# Varying an antibody Fv against a bacterial FHA domain-containing protein

Target, a bacterial FHA domain-containing protein: MSNEPRLPTLVNQATGERYVLNDPSIKMGRADDNQVILPDDGYASASHARIFWDNGIWWIEDLGSSNGTSVNDQLLTKPHQLAPLDVIKVGRTFFRIE

Starting heavy chain (HC) and light chain (LC), each numbered sequentially: VH: QVQLVESGGGVVRPGRSLRLSCAASGFTFSDYSMNWVRQAPGKGLEWVAYINPDGSRKYYRDSVKGRFTISRDDSKNTLYLQMNSLRTEDTAVYYCARTYYKFSGSSFRFSNMDVWGLGTTVTVSS VL: DIVMTQSPLSLSVTPGEPASISCRSSQSLLYLGGLNFLDWYLQKPGHSPQLLIYLASYRASGVPDRFSGSGSGTEYTLKISRVEAEDVGVYYCMQSLEYPHTFGQGTKLEIK

In silico complex, binder last:
């Protein structure tokens, strides 16, 4: 059992805080009902973005946020399939996916 | 015992419809993603369609989009494939197969199509 | 679509000797968590396919340890350390990184 696959990690680039993607749906935003909570980011919406799992693949989508969600400096207009080392921007906060 | 049993295959003319069923037993069906995979006579395996556990996401190979619909009824532990506008190229044995996912702390258990049904034969000929 | 190419397409093996089957993908299957989204299936004559290896190197439940998978990126190998008569059939690799999922052409293994 020690050979089970490991889940990816989301890393806040400013603080180094790490979030293991351990749920098929991970919400990001300022509100406390998110799994990734950004209480000090005034540019993040209450429910800003969602990372979700589908058959082994992680996706990110914007949830109608005021300022949008970007991956590698490109504003999302539809769900985006996450790649290793993608840089995600929510509000003013940058994350790297590992 | 975990088991998948397909039914609903038959011989039909082009342009007709068939509905395949896949009856599941021995596991919590509602927790699993499901697939249809087909195999034409003497040929290799070809993935056809996928549905996630709550039915919110469905995917199809391009050659069947608009003609085939995958669905599930968790109250009956049954997966379906509605096949409309059948073509001779759709002639194959059709298998259903389940996909297992379970998160466990910082890891997960995953196996893709770990249980397959026995197959049901669809023949489309004029 | 990701194209999966197997080699050889057929092989004959003396019982007790090793066998090796290669699978190449047109795109990298390496993904988040360091995982390679490549599975191996065996279809014995007259039977449904059965899972052997998932995520390139993880052996499915009940699969004998003479089967092993390796590789990363675009190149993968299934090895059978000592072929037995029950190993005859057609071996398929499949990528599950993106839709549509795609299989290799198959490799038929026979006993000499």
């Amino acid at each position: 059992m020690s050979n089970e696959p490991r889940l990816p990690t989301l890393v806040n680039q400013a603080t180094g805080e790490r979030y293991v993607l351990n749920d098929p749906s991970i919400k990001m935003g300022r509100a406390d009902d998110n799994q990734v909570i950004l209480p000090d980011d005034g540019y993040a919406s209450a429910s800003h973005a969602r990372i979700f799992w589908d058959n082994g693949i992680w996706w990110i989508e914007d949830l109608g946020s005021s300022n949008g969600t970007s991956v590698n400096d490109q504003l999302l207009t539809k769900p985006h399939q996450l790649a290793p080392l993608d840089v995600i921007k929510v509000g003013r906060t940058f994350f790297r996916i590992e | 015992q975990v088991q998948l049993v397909e039914s609903g295959g038959g011989v039909v003319r082009p342009g007709r419809s068939l509905r395949l069923s896949c009856a599941a037993s021995g596991f919590t069906f509602s927790d699993y993603s499901m697939n249809w995979v087909r195999q034409a006579p003497g040929k290799g395996l070809e993935w056809v369609a996928y549905i996630n556990p709550d039915g919110s996401r469905k995917y199809y190979r391009d050659s069947v989009k608009g003609r085939f619909t995958i669905s599930r009824d968790d109250s009956k532990n049954t997966l379906y494939l509605q096949m409309n506008s059948l073509r001779t190229e759709d002639t194959a044995v059709y298998y259903c197969a389940r996909t297992y996912y379970k998160f466990s702390g910082s890891s997960f258990r995953f196996s893709n199509m770990d249980v397959w049904g026995l197959g049901t034969t669809v023949t489309v000929s004029s | 679509d990701i194209v999966m190419t197997q080699s050889p397409l057929s092989l004959s093996v003396t019982p007790g000797e090793p066998a090796s089957i290669s699978c190449r993908s047109s795109q990298s299957l390496l993904y988040l968590g360091g995982l390679n989204f490549l599975d191996w299936y065996l279809q014995k004559p007259g039977h449904s396919p059965q899972l052997l290896i998932y995520l390139a190197s993880y052996r499915a439940s009940g699969v004998p340890d003479r089967f092993s998978g390796s590789g990363s990126g675009t190149e993968y190998t299934l090895k059978i350390s000592r072929v037995e008569a029950e190993d005859v059939g057609v071996y398929y690799c499949m990528q599950s990184l993106e839709y549509p999922h795609t299989f290799g052409q198959g490799t038929k293994l026979e006993i000499k």

All structures and binding effects here are computed, not measured, and may be mistaken.

## Step 1: LC Y31L + L32F

In CDR-L1, LC Y31 contacts target I57 and L82 and hydrogen-bonds to the backbone of W58 and L82. LC L32 lies against target P8, W58, L82, A83, P84 and I97. What happens with leucine at 31 and phenylalanine at 32?

Prediction: Predicted affinity decreases sharply, and the starting design remains the parent. No reliable pose emerges; leucine's inability to make those hydrogen bonds may contribute.

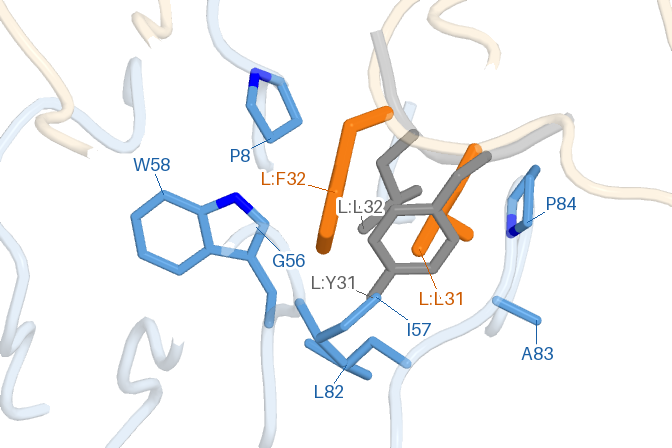
LC Y31L + L32F laid onto the parent's pose, with old side chains gray, new ones orange, and target residues including W58 and L82 blue. Each close-up shows one of several predicted models, with close polar atoms joined by dashes; the text goes by what most predictions agree on, which may be fewer bonds.

## Step 2: LC Y31F

LC Y31 offers a ring to target I57 and a hydroxyl to the target backbone. What if phenylalanine supplies only the ring?

Prediction: The replacement is predicted to be severely damaging and is dropped. The complex cannot be modelled confidently, suggesting that the hydroxyl's hydrogen bonds anchor the loop.

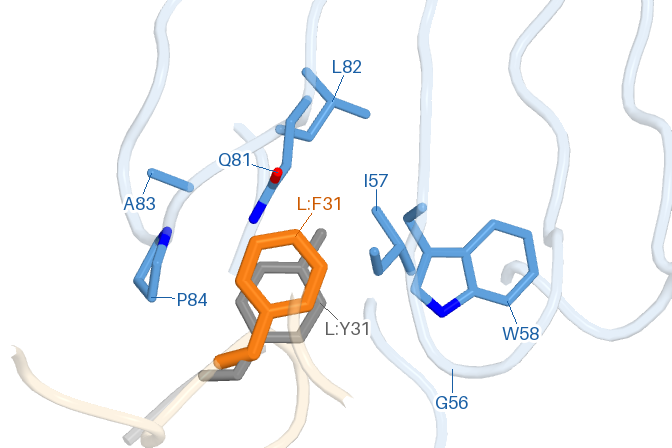
LC Y31F beside target I57, W58 and L82.

## Step 3: HC Y101I + HC F108Y + LC L32F

In CDR-H3, HC Y101 touches target W53, and HC F108 touches target P5, L7 and W53. LC L32 occupies the patch around target P8 and P84. How do isoleucine, tyrosine and phenylalanine compare?

Prediction: This variant is predicted to bind better and becomes the parent. HC I101 touches target W53 and N55, while HC Y108 keeps the same partners. LC F32 gains target E98 but leaves W58 and L82. A broader ring may suit this mostly nonpolar patch, though this step isolates no single replacement.

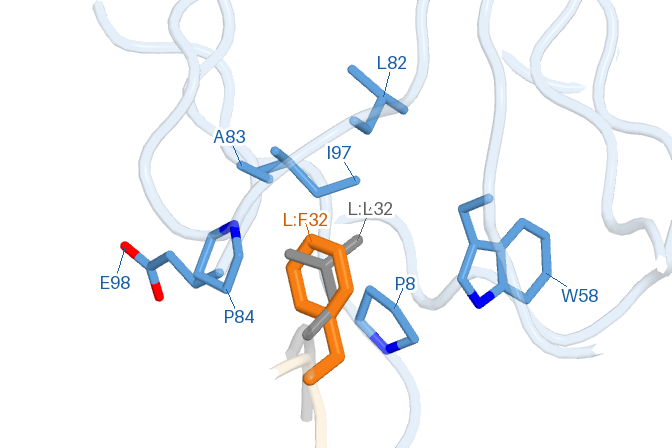
LC L32F among target P8, P84, I97 and E98.

## Step 4: LC Y31R + L97Q

LC Y31 now contacts target I57 and P84, retaining its hydrogen bonds. In CDR-L3, the LC L97 backbone bonds to target Q81. What do arginine and glutamine do here?

Prediction: Predicted binding is greatly reduced, and the parent stays. The pose is uncertain, but flexible, charged arginine is probably a poor substitute for a ring holding a hydroxyl in place.

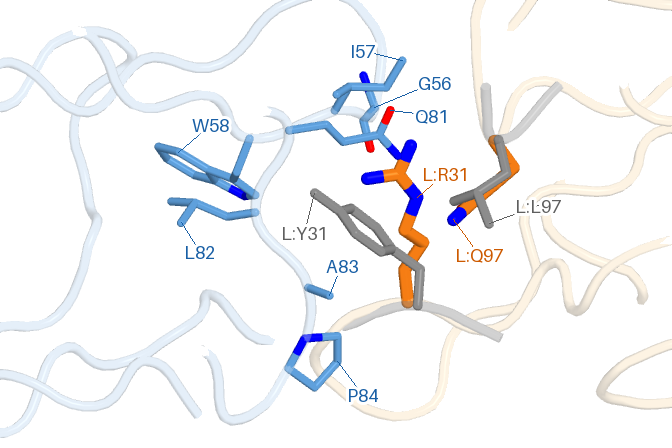
LC Y31R + L97Q near target I57, Q81 and P84.

## Step 5: HC Y108F

HC Y108 rests against target P5, L7 and W53. What follows from removing its hydroxyl?

Prediction: Predicted affinity decreases, so tyrosine is retained. HC F108 keeps those partners and adds target R6 and a backbone hydrogen bond with P5, while further contacts appear elsewhere. These gains do not explain the result.

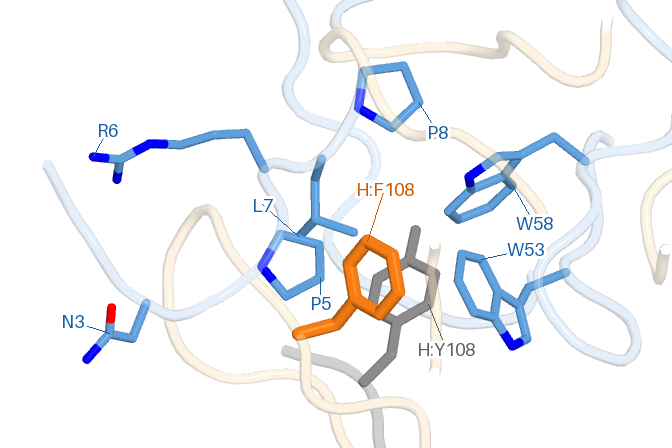
HC Y108F beside target P5, R6, L7 and W53.

## Step 6: HC S111D + LC L35W + LC H101N

HC S111 in CDR-H3 has no consistent partner, LC L35 in CDR-L1 contacts target P5, and LC H101 in CDR-L3 grazes target N55. How do aspartate, tryptophan and asparagine fare?

Prediction: The combination is far inferior by the score and is discarded. Tryptophan might crowd the target's N-terminal segment, but without a dependable pose the cause remains open.

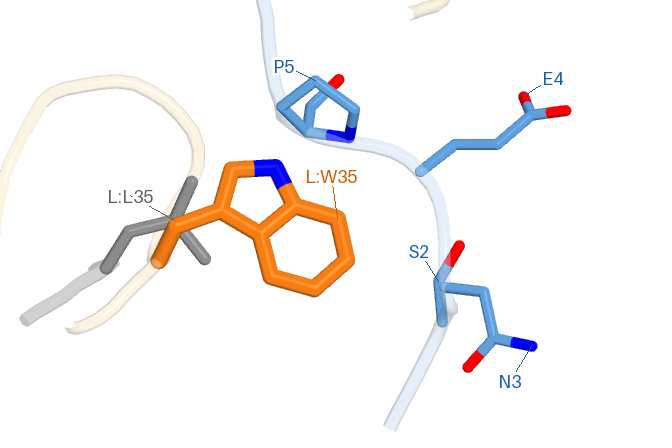
LC L35W near target N3, E4 and P5.

## Step 7: HC R57Q + HC S111G + LC G33N

HC R57 in CDR-H2 contacts target F52 and forms a salt bridge with D54, close to the target's positive R50. HC S111 lacks a regular contact, and LC G33 in CDR-L1 brushes target P5 and R6. What comes of glutamine, glycine and asparagine?

Prediction: The variant is predicted to bind much worse and is set aside. No convincing pose is found; losing the salt bridge or altering loop flexibility could be responsible.

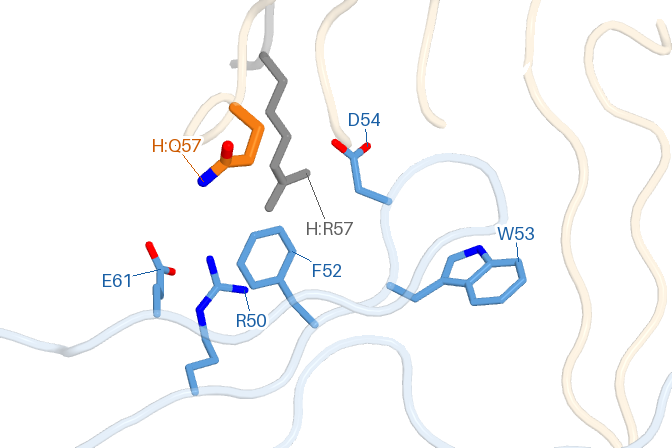
HC R57Q near target R50, F52 and D54.

## Step 8: LC G33A

LC G33 only skims target P5 and R6. Does adding a methyl group matter?

Prediction: Predicted binding is essentially unchanged, and the parent keeps glycine. Alanine makes the same faint contacts, suggesting room for a methyl but little for it to grip.

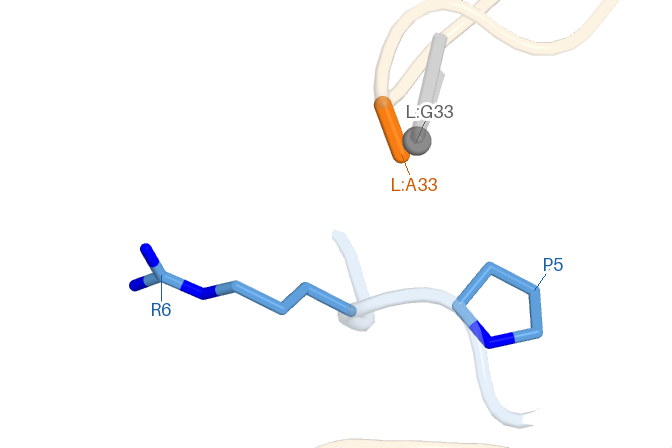
LC G33A beside target P5 and R6.

## Step 9: HC Y108F + HC R109G + LC F32M

HC Y108 meets target P5, L7 and W53, while its neighbor HC R109 has no stable partner. LC F32 covers the patch around target P84. What if they become phenylalanine, glycine and methionine?

Prediction: The set is predicted to be strongly damaging and is not kept. Its placement is unresolved. HC Y108F was unfavorable alone, and a looser loop or the loss of the LC ring may add to that cost.

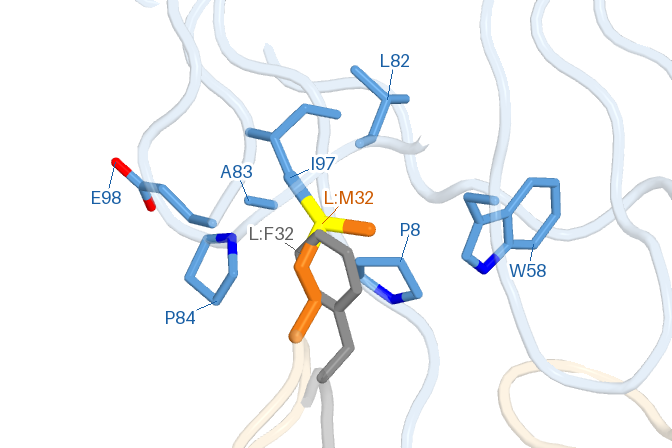
LC F32M among target P8, P84 and I97.

## Step 10: LC Y31L + Y99W + H101Q

LC Y31 bonds to the target backbone, LC Y99 in CDR-L3 leans on target W59, and LC H101 lightly touches target N55. Where do leucine, tryptophan and glutamine leave the design?

Prediction: Predicted affinity decreases steeply, so the parent stands. As with every replacement of LC Y31 so far, no trustworthy pose results, again implicating its hydrogen bonds.

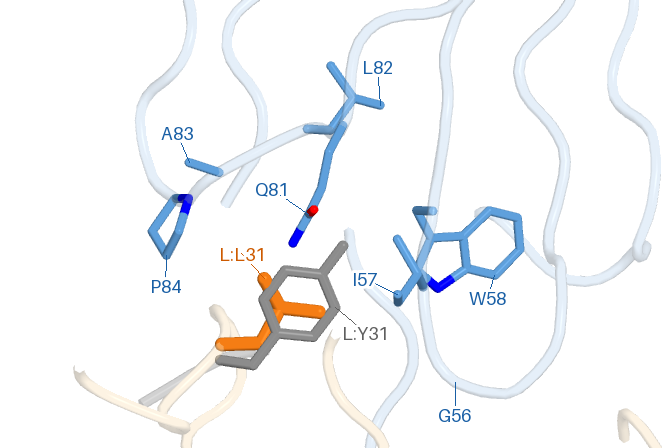
LC Y31L beside target W58, L82 and P84.

## Step 11: HC R109S

HC R109 forms a salt bridge with target E4 in the starting design but has no persistent contact in the parent. What does a small, neutral serine change?

Prediction: The replacement is predicted to be advantageous and enters the parent. Serine also lacks a steady partner, so contacts offer no explanation. Shedding a long, charged side chain may help the loop settle.

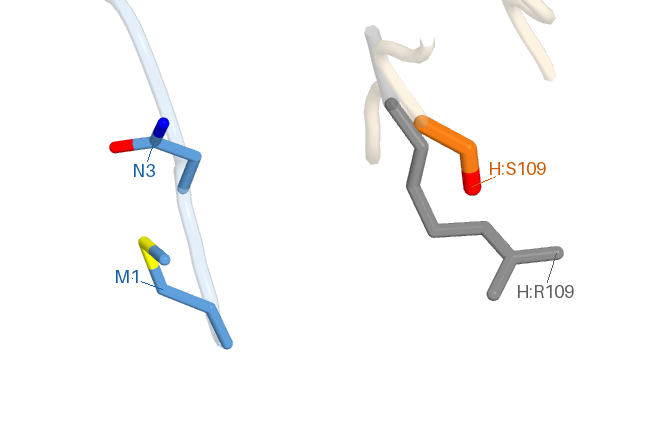
HC R109S near target M1 and N3.

## Step 12: HC I101Y + LC E98R

HC I101 contacts target W53, N55 and G56, while LC E98 in CDR-L3 just reaches target Q81. What happens when tyrosine returns and the LC charge is reversed?

Prediction: Predicted affinity increases, and both replacements carry forward. HC Y101 touches target W53 and N55 and hydrogen-bonds to D54; LC R98 grazes target Q81 and A83. The HC F110 backbone also gains a bond to target N3. The added hydrogen bonds plausibly help, but so might the charge reversal.

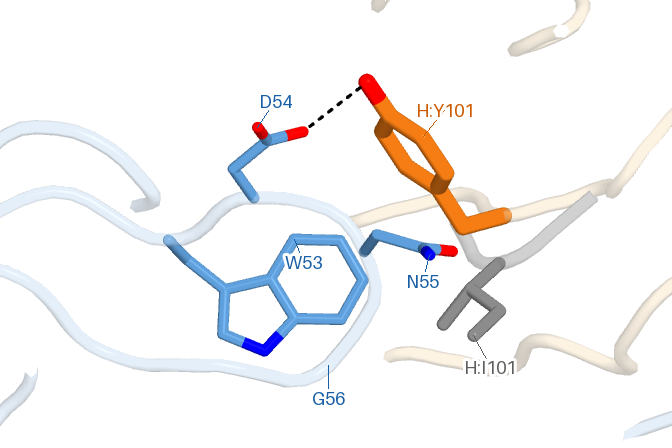
HC I101Y beside target W53, D54 and N55.

## Step 13: HC T99V + Y108F + F110Q

In CDR-H3, HC T99 brushes target N55, and HC Y108 contacts target P5, L7 and W53. HC F110 lies against target W53 and G56 and bonds to N3. How do valine, phenylalanine and glutamine compare?

Prediction: The trio is predicted to be tolerated, with no clear gain, so the parent stays. HC V99 and F108 keep their contacts, while HC Q110 merely skims target G56. Why this fares better than HC Y108F alone did is unclear from the contacts.

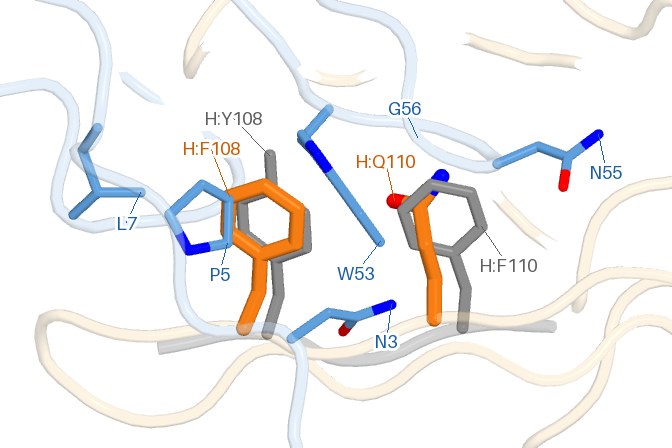
HC Y108F + F110Q near target P5, L7, W53 and G56.

## Step 14: HC R57F + F103K + G105Q

HC R57 contacts target F52 near R50. In CDR-H3, HC F103 spans target N22, D23, P24, W53 and W58, and HC G105 grazes target N22. What do phenylalanine, lysine and glutamine bring?

Prediction: Predicted binding is much reduced, and none is adopted. HC F57 adds target D54, W59 and P79, and HC Q105 remains peripheral, but HC K103 retains only target P24. Losing aromatic contact with the tryptophans is a likely cause, though it is not isolated.

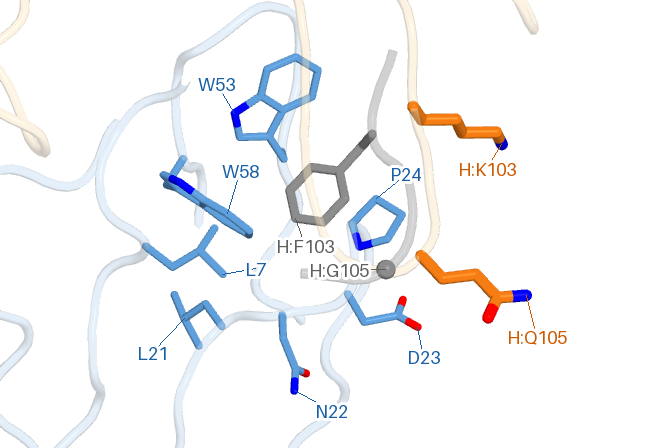
HC F103K + G105Q near target N22, P24, W53 and W58.

## Step 15: LC Y99P

LC Y99 sits against target W59. What is the effect of proline?

Prediction: Proline is inferior by the score, so tyrosine remains. LC P99 loses target W59 and scarcely reaches Q81, probably because its small ring cannot span the gap.

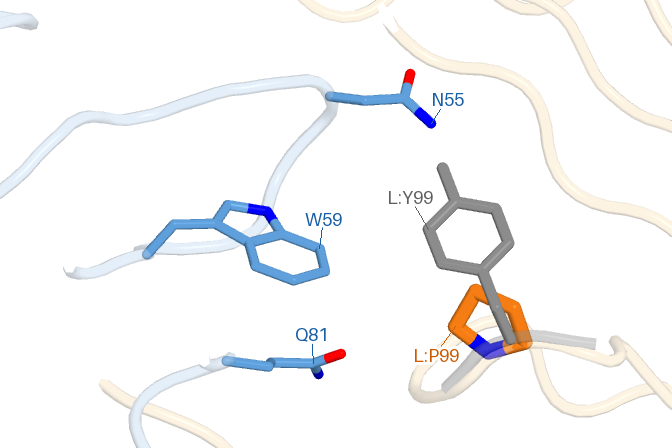
LC Y99P near target W59 and Q81.

## The resulting design

The best design overall comes from step 12. It differs from the start by HC F108Y + HC R109S + LC L32F + LC E98R and is predicted to bind far better, with moderate confidence in the modelled interface.

Its sequence: VH: QVQLVESGGGVVRPGRSLRLSCAASGFTFSDYSMNWVRQAPGKGLEWVAYINPDGSRKYYRDSVKGRFTISRDDSKNTLYLQMNSLRTEDTAVYYCARTYYKFSGSSYSFSNMDVWGLGTTVTVSS VL: DIVMTQSPLSLSVTPGEPASISCRSSQSLLYFGGLNFLDWYLQKPGHSPQLLIYLASYRASGVPDRFSGSGSGTEYTLKISRVEAEDVGVYYCMQSLRYPHTFGQGTKLEIK

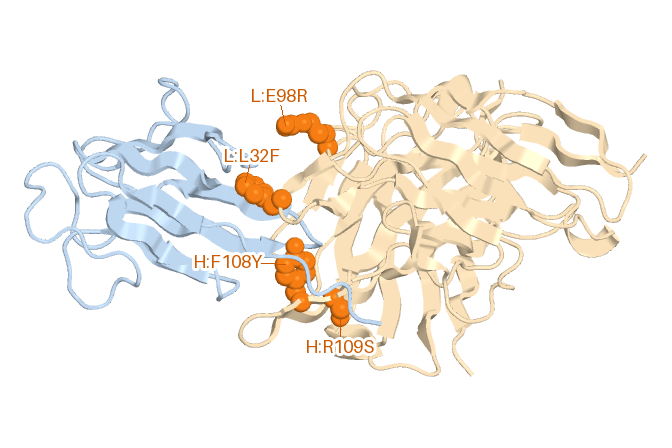
The whole final complex, with the target pale blue, the binder pale orange and side chains that differ from the start as orange spheres.

## What does this target want from a binder?

The predictions most clearly favor tyrosine at LC 31, hydrogen-bonding to the backbone of target W58 and L82. Single replacements also favor tyrosine over phenylalanine at HC 108, against target P5, L7 and W53, and over proline at LC 99, against target W59. At HC 109, serine is preferred to arginine.

Combined replacements give less direct support to phenylalanine at HC 103 beside target W53 and W58, phenylalanine at LC 32 on the target's P8 and P84 patch, and tyrosine at HC 101 reaching target D54, accompanied by LC R98.

Overall, the predictions favor aromatic rings with well-placed hydroxyls. They argue against removing the LC Y31 hydroxyl or putting proline at LC 99 and, more tentatively, against lysine at HC 103 or extra bulk at LC 35.